Substitutions in a 72-residue minibinder against a VRR-NUC domain-containing protein

The target is a VRR-NUC domain-containing protein from a Spirochaetales bacterium, possibly one domain of it; VRR-NUC domains belong to a family associated with nucleases. All structures and outcomes here, including every statement about binding, come from computation and not from experiment.

Target sequence: MEQKQRNLFQSSSNSASSDNPSGFNPMRWDCEKRGCFNIKRRPKIEEFAGCFPGQISFGDVDGIVEINGKGLMLEWKTSNGKLPMGQRIMYERLSKSGLMTIIVIVGNAETMECSEFAFFHLGRFHGFKKGDLSKIKEVIKAWVKKTKPG

Starting design: MRQFNEEQVLDGLLIYEVYKIVNPDFDKDSPADLSALYRVLFSFLAGDEEFDDAKEGIYNAEFAALFERIKN

Backbone model:
Amino acid sequence: MEQKQRNLFQSSSNSASSDNPSGFNPMRWDCEKRGCFNIKRRPKIEEFAGCFPGQISFGDVDGIVEINGKGLMLEWKTSNGKLPMGQRIMYERLSKSGLMTIIVIVGNAETMECSEFAFFHLGRFHGFKKGDLSKIKEVIKAWVKKTKPG
Amino acid sequence: MRQFNEEQVLDGLLIYEVYKIVNPDFDKDSPADLSALYRVLFSFLAGDEEFDDAKEGIYNAEFAALFERIKN
């Protein structure tokens, strides 16, 4: 259904397609240049699952930055996202020392429209709160201020 | 009465900024609003200590002093 219909509905705006004037498109399946989003270049982190006890394995991280020894981790959830108890406990534990802060964002990654966020810091979590992309950016800027030497 | 080191003051500042984003109608001149803020600050900064209603007056004094350091 989707594959052929998508190709049929690619408009005459192939001139406005994801191809840029230089011809480089990192999203093409046959892209082999540095910077391509090619499935063949993704490491299979599940190969490391046997290194951990029990059912522990690497998780995905949507974003992470570090400033002055402080980390900020981003987790993106869909508009119907629910935070599994295991992830909640992990974020509480990771944030306990104050060296890591986690922001969980509920939104549509295609449009970047956000509705809620959660803030994990010092081992505490006060539930999801209403907030759009602009408010979440303010939270990030507040976090940056905390990372600066006094 | 507890005191806060500089790292905890920076943590308090971060928590307060997030609190204002979540609570845009926050009024720093309202005693009820300040009390609610101080409970949030307590939950983040007092470690595993449980909030004891009998000590609320002590907590209010402690976090009012912290708030003077972070509201600027």

How does the starting design sit? In the model, its first helix lies along the target. Glu7 forms salt bridges with the target's Lys70 and Lys146. Asp11 pairs with Lys146 too, hydrogen-bonds to His121 and rests on Leu122. Leu14 is surrounded by Phe119, His121, Ala142, Trp143 and Lys146. Further along, Glu17 touches Ala142, Val18 meets Phe119 and Val139, Ile21 covers Lys135, Glu138 and Val139, and Val22 lies on Phe117 and Lys129. The second helix brings Ser43 and Phe44 to a target loop around Arg124 and His126, and the binder's Asp48 forms a salt bridge with Lys96. This is the first working design.

1. What happens when the middle of helix 1 is recut with Leu10→Gly, Leu14→Gly, Glu17→Asp and Ile21→Phe? Leu10 only grazes the target's Lys146, while Leu14 fills the pocket around Trp143, Glu17 touches Ala142 and Ile21 covers Lys135, Glu138 and Val139. Result: the design is predicted to bind much more weakly, and the working design is unchanged. The model gives no trustworthy placement, so new contacts can't be read. One likely contributor is Gly14, which has no side chain to offer the pocket, though four substitutions came together.

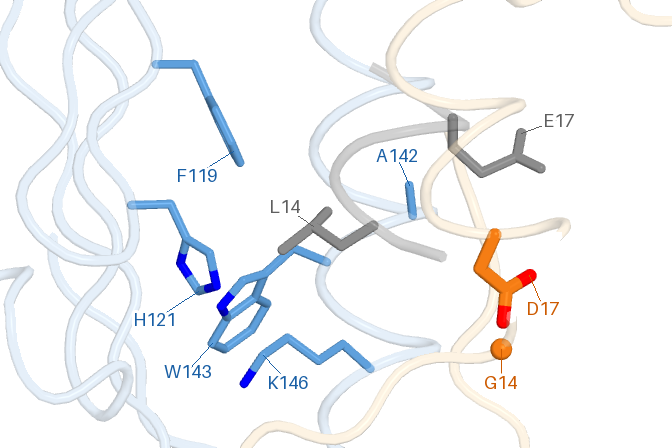
Leu14→Gly and Glu17→Asp, laid onto the earlier design's pose, with old side chains gray, new ones orange and the target's Phe119, His121, Ala142, Trp143 and Lys146 blue. These views use one predicted model apiece and draw its polar contacts as dashes; some don't hold up in repeat predictions, and the text doesn't count them.

2. Can both helices take more polar groups, through Ile21→Tyr, Ser43→Tyr and Phe44→Asn? Ile21 sits on the target's Lys135, Glu138 and Val139. Ser43 hydrogen-bonds to Arg124 through its backbone and also to His126; Phe44 spans Phe119, His121, Leu122, Arg124 and His126. Result: much weaker binding is predicted, and the starting design stays in place. The pose is too uncertain to list contacts. Perhaps Asn44, small and polar, can't replace the broad nonpolar surface of Phe44, but the trio can't be separated.

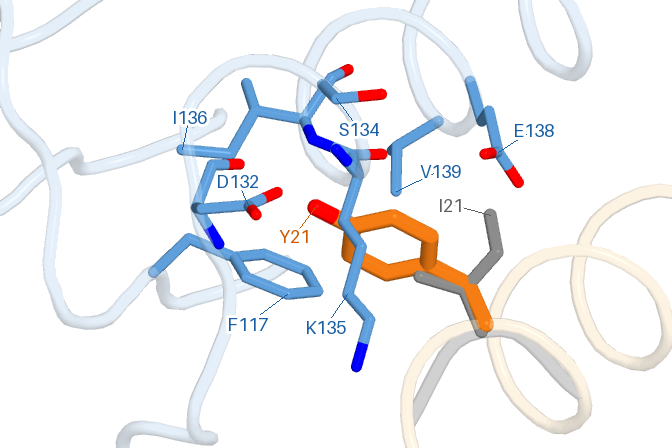
Ile21→Tyr, laid onto the earlier design's pose, near the target's Phe117, Lys135, Glu138 and Val139.

3. Is a change of shape at one position and of charge at another tolerated: Leu14→Ile, Glu17→Gln and Ser43→Tyr? Leu14 occupies the Phe119 and Trp143 pocket, Glu17 touches Ala142, and Ser43 bonds to Arg124 and His126. Result: this design, too, is predicted to bind much more weakly, so the working design stands. No reliable arrangement emerges. Tyr43 is far bulkier than serine and may not fit against the loop; the share owed to Ile14 or Gln17 is unknown.

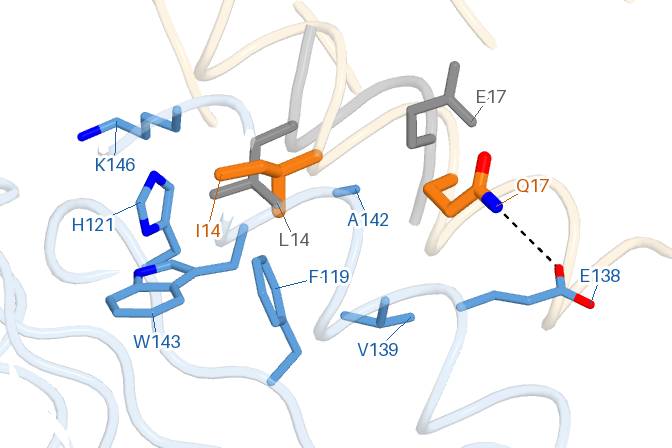
Leu14→Ile and Glu17→Gln near the target's Phe119, Ala142, Trp143 and Lys146.

4. What if the charge at the start of helix 1 is reversed, with Glu7→Lys, alongside Leu14→Tyr and Ser43→Asn? Glu7 holds the target's Lys70 and Lys146, Leu14 fills its pocket, and Ser43 bonds to Arg124 and His126. Result: predicted binding falls sharply, and the working design is kept. The model offers no dependable contacts. Lys7 would bring a positive charge towards two target lysines, so repulsion is a reasonable suspect, though not an isolated one.

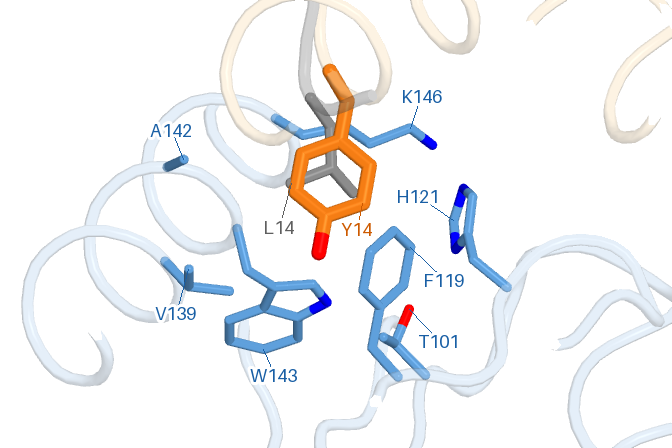
Leu14→Tyr near the target's Thr101, Phe119, His121, Trp143 and Lys146.

5. Are the acids at the edges needed? Here come Glu7→Ala, Pro24→Leu and Asp48→Tyr. Glu7 pairs with Lys70 and Lys146, Asp48 pairs with Lys96, and Pro24 has no steady contact with the target. Result: the design is predicted to bind much more weakly and isn't carried forward. Its position on the target is unsettled. Both Ala7 and Tyr48 lack the negative charge that met those lysines, which probably matters, but the effect of Leu24 is mixed in.

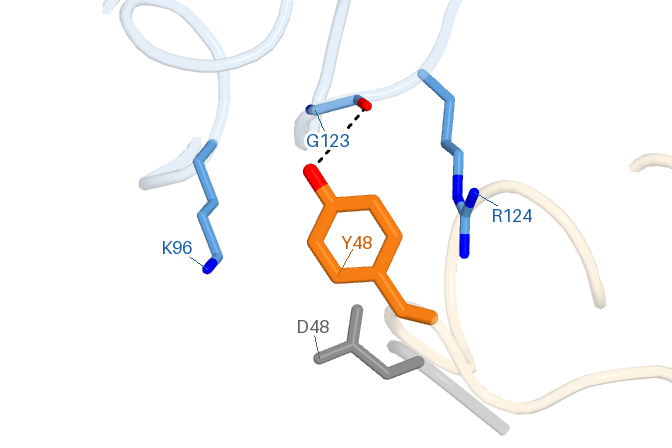
Asp48→Tyr near the target's Lys96, Gly123 and Arg124.

6. Could nonpolar contact stand in for charge, using Glu7→Leu, Leu10→Arg and Leu45→Phe? Glu7 holds Lys70 and Lys146; Leu10 and Leu45 make only light contact, with Lys146 and Leu122. Result: it is predicted to bind more weakly, and the working design remains. This time the contacts are readable. Phe45 sits more fully on Leu122, but Leu7 touches nothing steadily, Arg10 merely brushes Lys146 and Lys148, and the binder's Asp48 loses its salt bridge with Lys96. The loss of charge pairs likely outweighs the gain at Phe45.

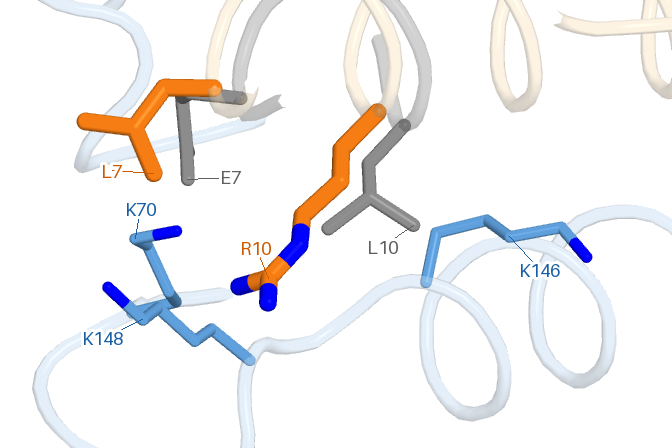
Leu10→Arg and Glu7→Leu near the target's Lys70, Lys146 and Lys148.

7. What does polarity do at the far end of helix 1, with Ile21→Asp and Val22→Gln? Ile21 lies on Lys135, Glu138 and Val139, and Val22 on Phe117 and Lys129. Result: much weaker binding is predicted, leaving the working design as it was. No contacts can be trusted. Both replacements are polar where nonpolar side chains met Val139 and Phe117, a plausible cause; which one does more harm can't be told.

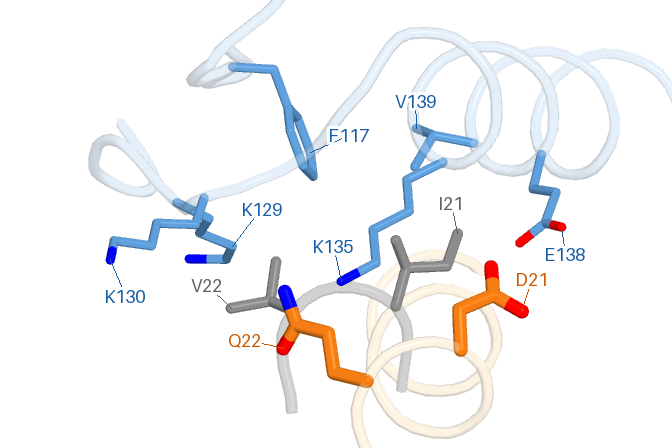
Ile21→Asp and Val22→Gln near the target's Phe117, Lys129, Lys135, Glu138 and Val139.

8. Would a more flexible side chain suit the pocket? The set is Glu7→Leu, Leu14→Met and Leu45→Glu. Glu7 forms the two lysine salt bridges, Leu14 is enclosed by the target's Phe119, His121, Ala142, Trp143 and Lys146, and Leu45 grazes Leu122. Result: the prediction is again much weaker, and the working design doesn't change. The modelled placement is not dependable. Leu7 can't pair with the lysines, which may explain part of the fall; Met14 gets no verdict of its own.

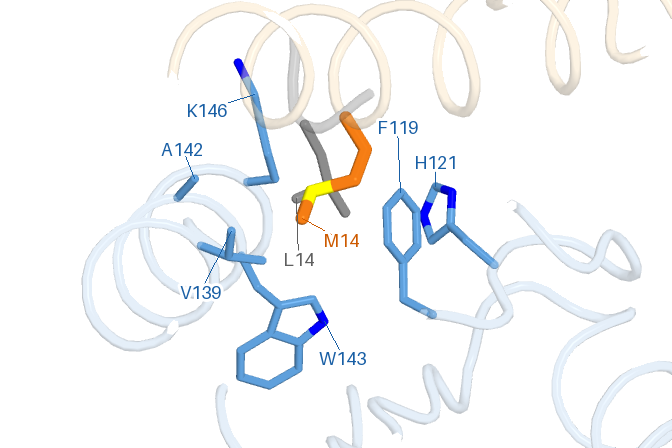
Leu14→Met near the target's Phe119, His121, Ala142, Trp143 and Lys146.

9. How does the interface take Glu7→Val, Glu17→Val, Val18→Ala and Phe44→Tyr? Glu7 pairs with Lys70 and Lys146, Glu17 touches Ala142, Val18 meets Phe119 and Val139, and Phe44 spans the loop from His121 to His126 as well as Phe119. Result: the design is predicted to bind far more weakly, so the starting design is still the one to beat. Its contacts can't be read. Val7 removes the charge facing two lysines, a likely contributor, while Tyr44 can't be judged in this company.

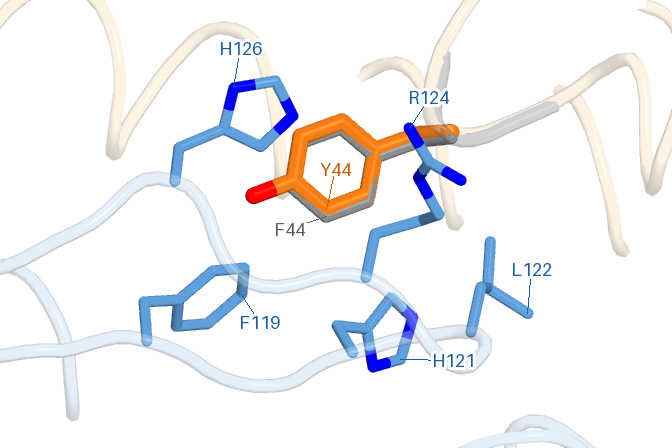
Phe44→Tyr, laid onto the earlier design's pose, near the target's Phe119, His121, Leu122, Arg124 and His126.

10. What if Tyr44 is tried in other company: Leu10→Ala, Ala36→Glu, Ser43→Asp and Phe44→Tyr? Leu10 grazes Lys146, Ala36 has no steady contact, Ser43 bonds to Arg124 and His126, and Phe44 covers Phe119, His121, Leu122, Arg124 and His126. Result: it is predicted to bind more tightly and becomes the working design. Asp43 keeps serine's hydrogen bonds and adds a salt bridge with Arg124. Ala10 rests more fully on Lys146, Tyr44 keeps all its neighbours except Phe119, and Glu36 touches nothing steadily. The new charge pair at Asp43 is the likeliest help, though it isn't isolated.

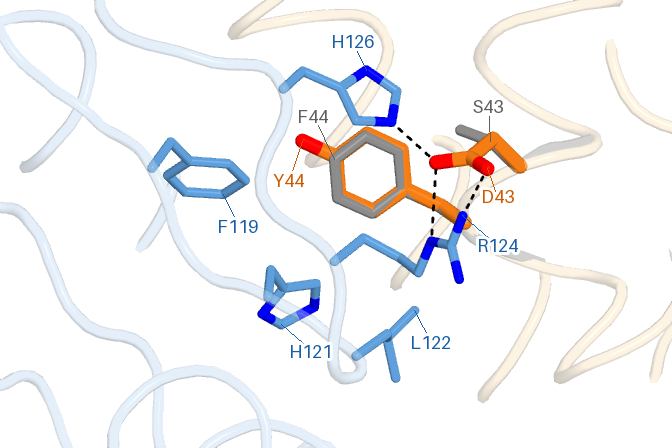
Phe44→Tyr and Ser43→Asp near the target's Phe119, His121, Leu122, Arg124 and His126.

11. Can two contact residues be trimmed or neutralised, with Leu14→Val and Asp43→Gln? Leu14 still fills the pocket by Trp143, and Asp43 holds Arg124 by salt bridge and backbone hydrogen bond while also bonding to His126. Result: predicted binding is much weaker, and the working design keeps Leu14 and Asp43. No firm pose supports a list of contacts. Gln43 has no charge with which to pair with Arg124, a probable cost, but Val14 changed at the same time.

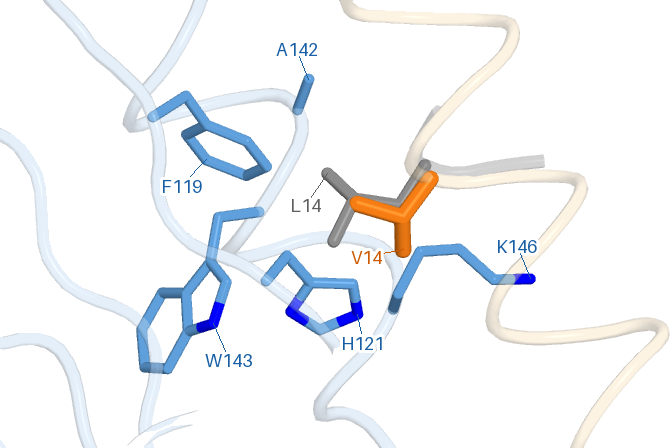
Leu14→Val near the target's Phe119, His121, Ala142, Trp143 and Lys146.

12. What do Glu17→Gln, Val22→Ala and Ile58→Glu do together? In the working design Glu17 now only skims Ala142, Val22 lies on Phe117 and Lys129, and Ile58, on helix 3, has no steady contact. Result: the design is predicted to bind more tightly and becomes the working design. Gln17 sits more fully on Ala142, Ala22 keeps Lys129 but gives up Phe117, and Glu58 stays clear of the target. Elsewhere, the side chain of Tyr44 gains a hydrogen bond to the backbone of Phe119. That added polar contact may help, but no single substitution can claim the gain.

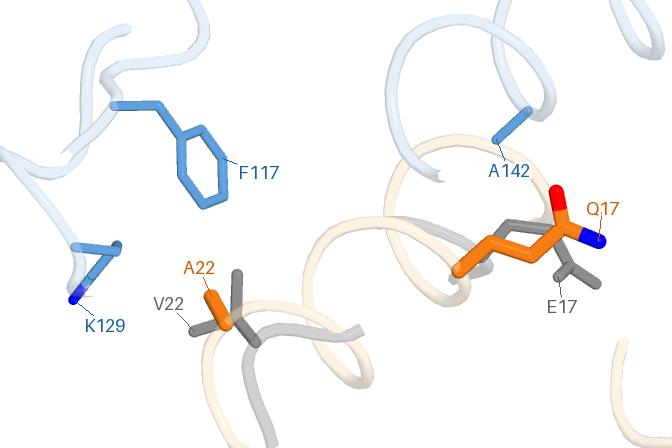
Val22→Ala and Glu17→Gln near the target's Phe117, Lys129 and Ala142.

13. Is there use for an acid in the loop after helix 1? The pair is Pro24→Asp and Ala32→Glu. Pro24 brushes the target's Lys135, and Ala32 has no steady contact. Result: tighter binding is predicted, and this becomes the working design. Asp24 forms a salt bridge with Lys135, while Glu32 still touches nothing steadily. Opposite charges meeting at Lys135 offer the natural explanation, although the two substitutions weren't tested apart.

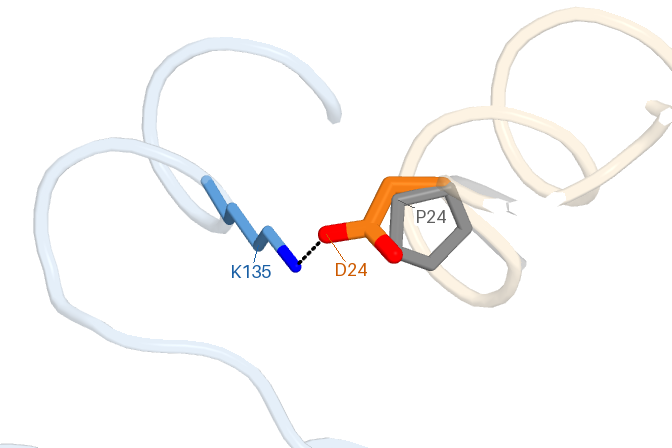
Pro24→Asp near the target's Lys135.

14. Can the interface be made more nonpolar, with Ala10→Val, Asp11→Val, Tyr44→Phe and Leu45→Trp? Ala10 rests on Lys146. Asp11 pairs with Lys146, bonds to His121 and touches Leu122. Tyr44 bonds to the backbone of Phe119 and lies on His121, Arg124 and His126, and Leu45 grazes Leu122. Result: the design is predicted to bind much more weakly, and the working design holds. The model can't place it with confidence. Val11 has no charge for Lys146, a likely loss among four.

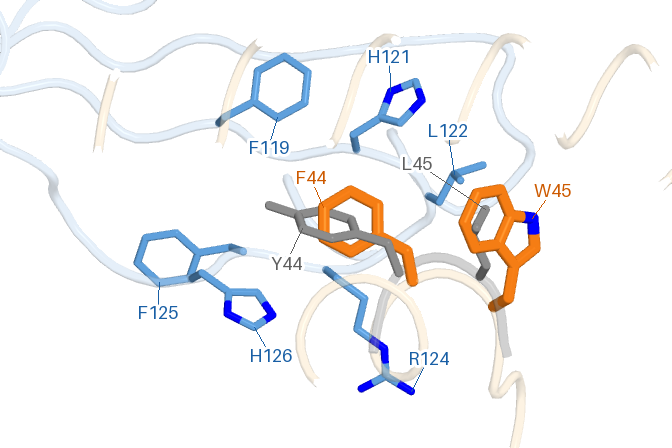
Tyr44→Phe and Leu45→Trp, laid onto the earlier design's pose, near the target's Phe119, His121, Leu122, Arg124 and His126.

15. Do larger aromatics and a shifted acid work: Ala10→Glu, Leu14→Tyr, Asp24→Ala and Tyr44→Trp? Ala10 rests on Lys146, Leu14 fills its pocket, Asp24 pairs with Lys135, and Tyr44 bonds to the backbone of Phe119 beside His121, Arg124 and His126. Result: a much weaker binder is predicted, and nothing is carried forward. Its contacts remain unresolved. Ala24 can't form the salt bridge with Lys135, which probably costs something; the rest can't be divided up.

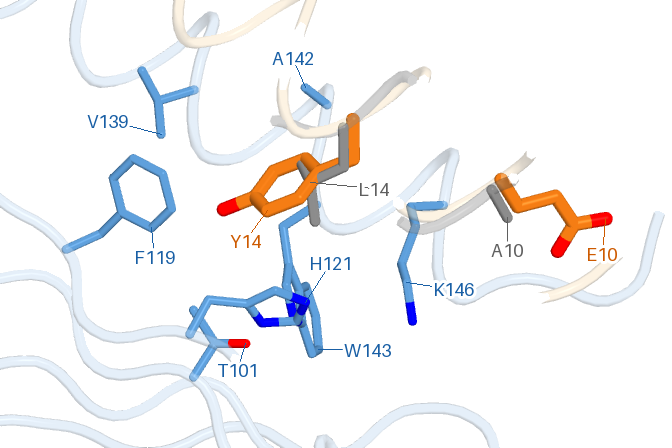
Leu14→Tyr and Ala10→Glu near the target's Thr101, Phe119, His121, Trp143 and Lys146.

16. What if the pocket receives a ring, in Ala10→Ile, Leu14→Phe, Ser35→Ala and Tyr44→Phe? Ala10 lies on Lys146, Leu14 sits among Phe119, His121, Ala142, Trp143 and Lys146, Ser35 has no steady contact, and Tyr44 bonds to the backbone of Phe119. Result: it is predicted to bind more weakly, so the working design stays. Phe14 keeps every leucine neighbour and adds Thr101, and Phe44 touches Phe119 but has no hydroxyl to hydrogen-bond with. Ile10 still lies on Lys146, and Ala35 makes no steady contact. Meanwhile Glu7 loses both its salt bridges and Asp11 loses its own with Lys146. Those lost charge pairs probably outweigh the extra nonpolar contact.

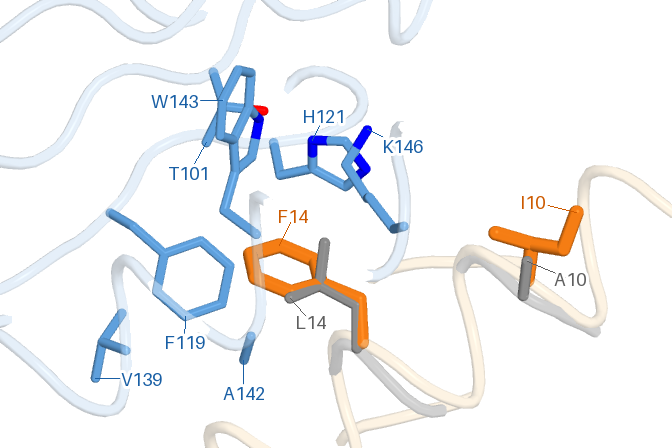
Leu14→Phe and Ala10→Ile near the target's Thr101, Phe119, His121, Trp143 and Lys146.

17. Finally, can Asp11→Trp and Tyr44→Gln be absorbed? Asp11 pairs with Lys146, bonds to His121 and touches Leu122; Tyr44 bonds to the backbone of Phe119 and lies on His121, Arg124 and His126. Result: predicted binding is much weaker, and the working design is retained. No reliable contacts can be described. Trp11 carries no charge to pair with Lys146, a likely part of the problem, with Gln44 as a second possible cause.

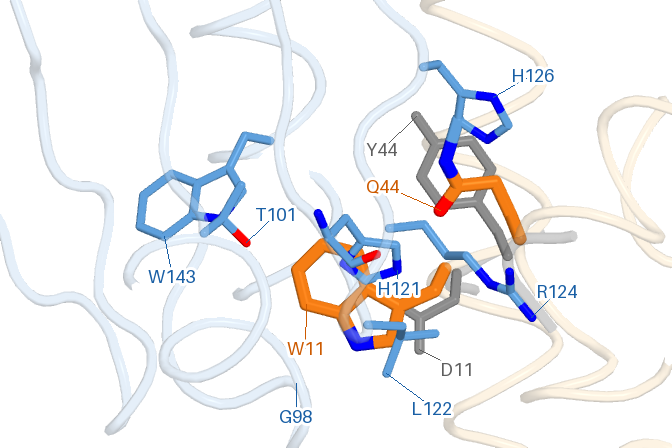
Tyr44→Gln and Asp11→Trp near the target's His121, Leu122, Arg124, His126 and Trp143.

The best design overall is therefore the one from paragraph 13, predicted to bind far more tightly than the start.

Final design: MRQFNEEQVADGLLIYQVYKIANDDFDKDSPEDLSELYRVLFDYLAGDEEFDDAKEGEYNAEFAALFERIKN

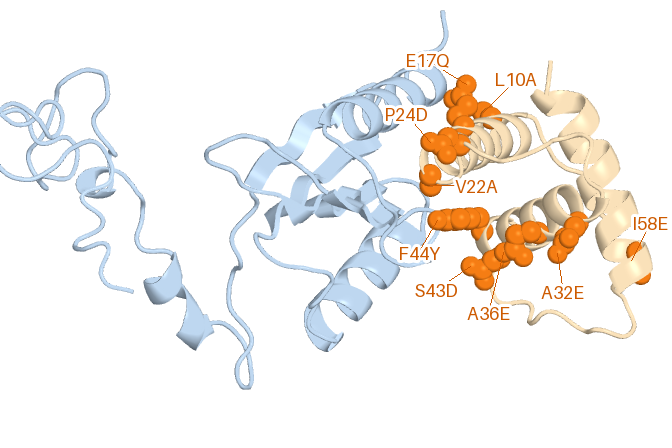
The whole final complex, with the target pale blue, the binder pale orange and the side chains that differ from the start shown as orange spheres.

What does this target want from a binder? The predictions favor acids facing its lysines and arginine. Glu7 meets Lys70 and Lys146, Asp11 meets Lys146, Asp24 meets Lys135, Asp43 meets Arg124, and Asp48 meets Lys96. Every design that replaces Glu7, Asp11 or Asp48, or removes the acid once present at 24 or 43, is predicted to do worse, though always with other substitutions alongside.

Between these charges, the predictions favor a nonpolar strip. Leu14 belongs in the pocket of Phe119, Ala142 and Trp143; designs with Gly, Ile, Val, Met, Tyr or Phe there all fall behind, even when Phe makes more contacts. Ile21 is best kept, since designs with Phe, Tyr or Asp do worse. Val18 also lies on this strip, but its one replacement, Ala, was never tested alone. Small alanines serve at 10 and 22, and Gln17 appears in the best design despite an earlier failure in other company.

Position 44 favors an aromatic residue that can also hydrogen-bond. Tyr44 fails in one set and succeeds in another, so context matters, while later designs with Phe, Trp or Gln do worse. What should be avoided is giving up charge pairs for nonpolar bulk, placing a positive charge at position 7, or putting polar groups such as Asp21 and Gln22 on the nonpolar strip. The glutamates at 32, 36 and 58 touch nothing steadily, so the contacts don't show whether they help.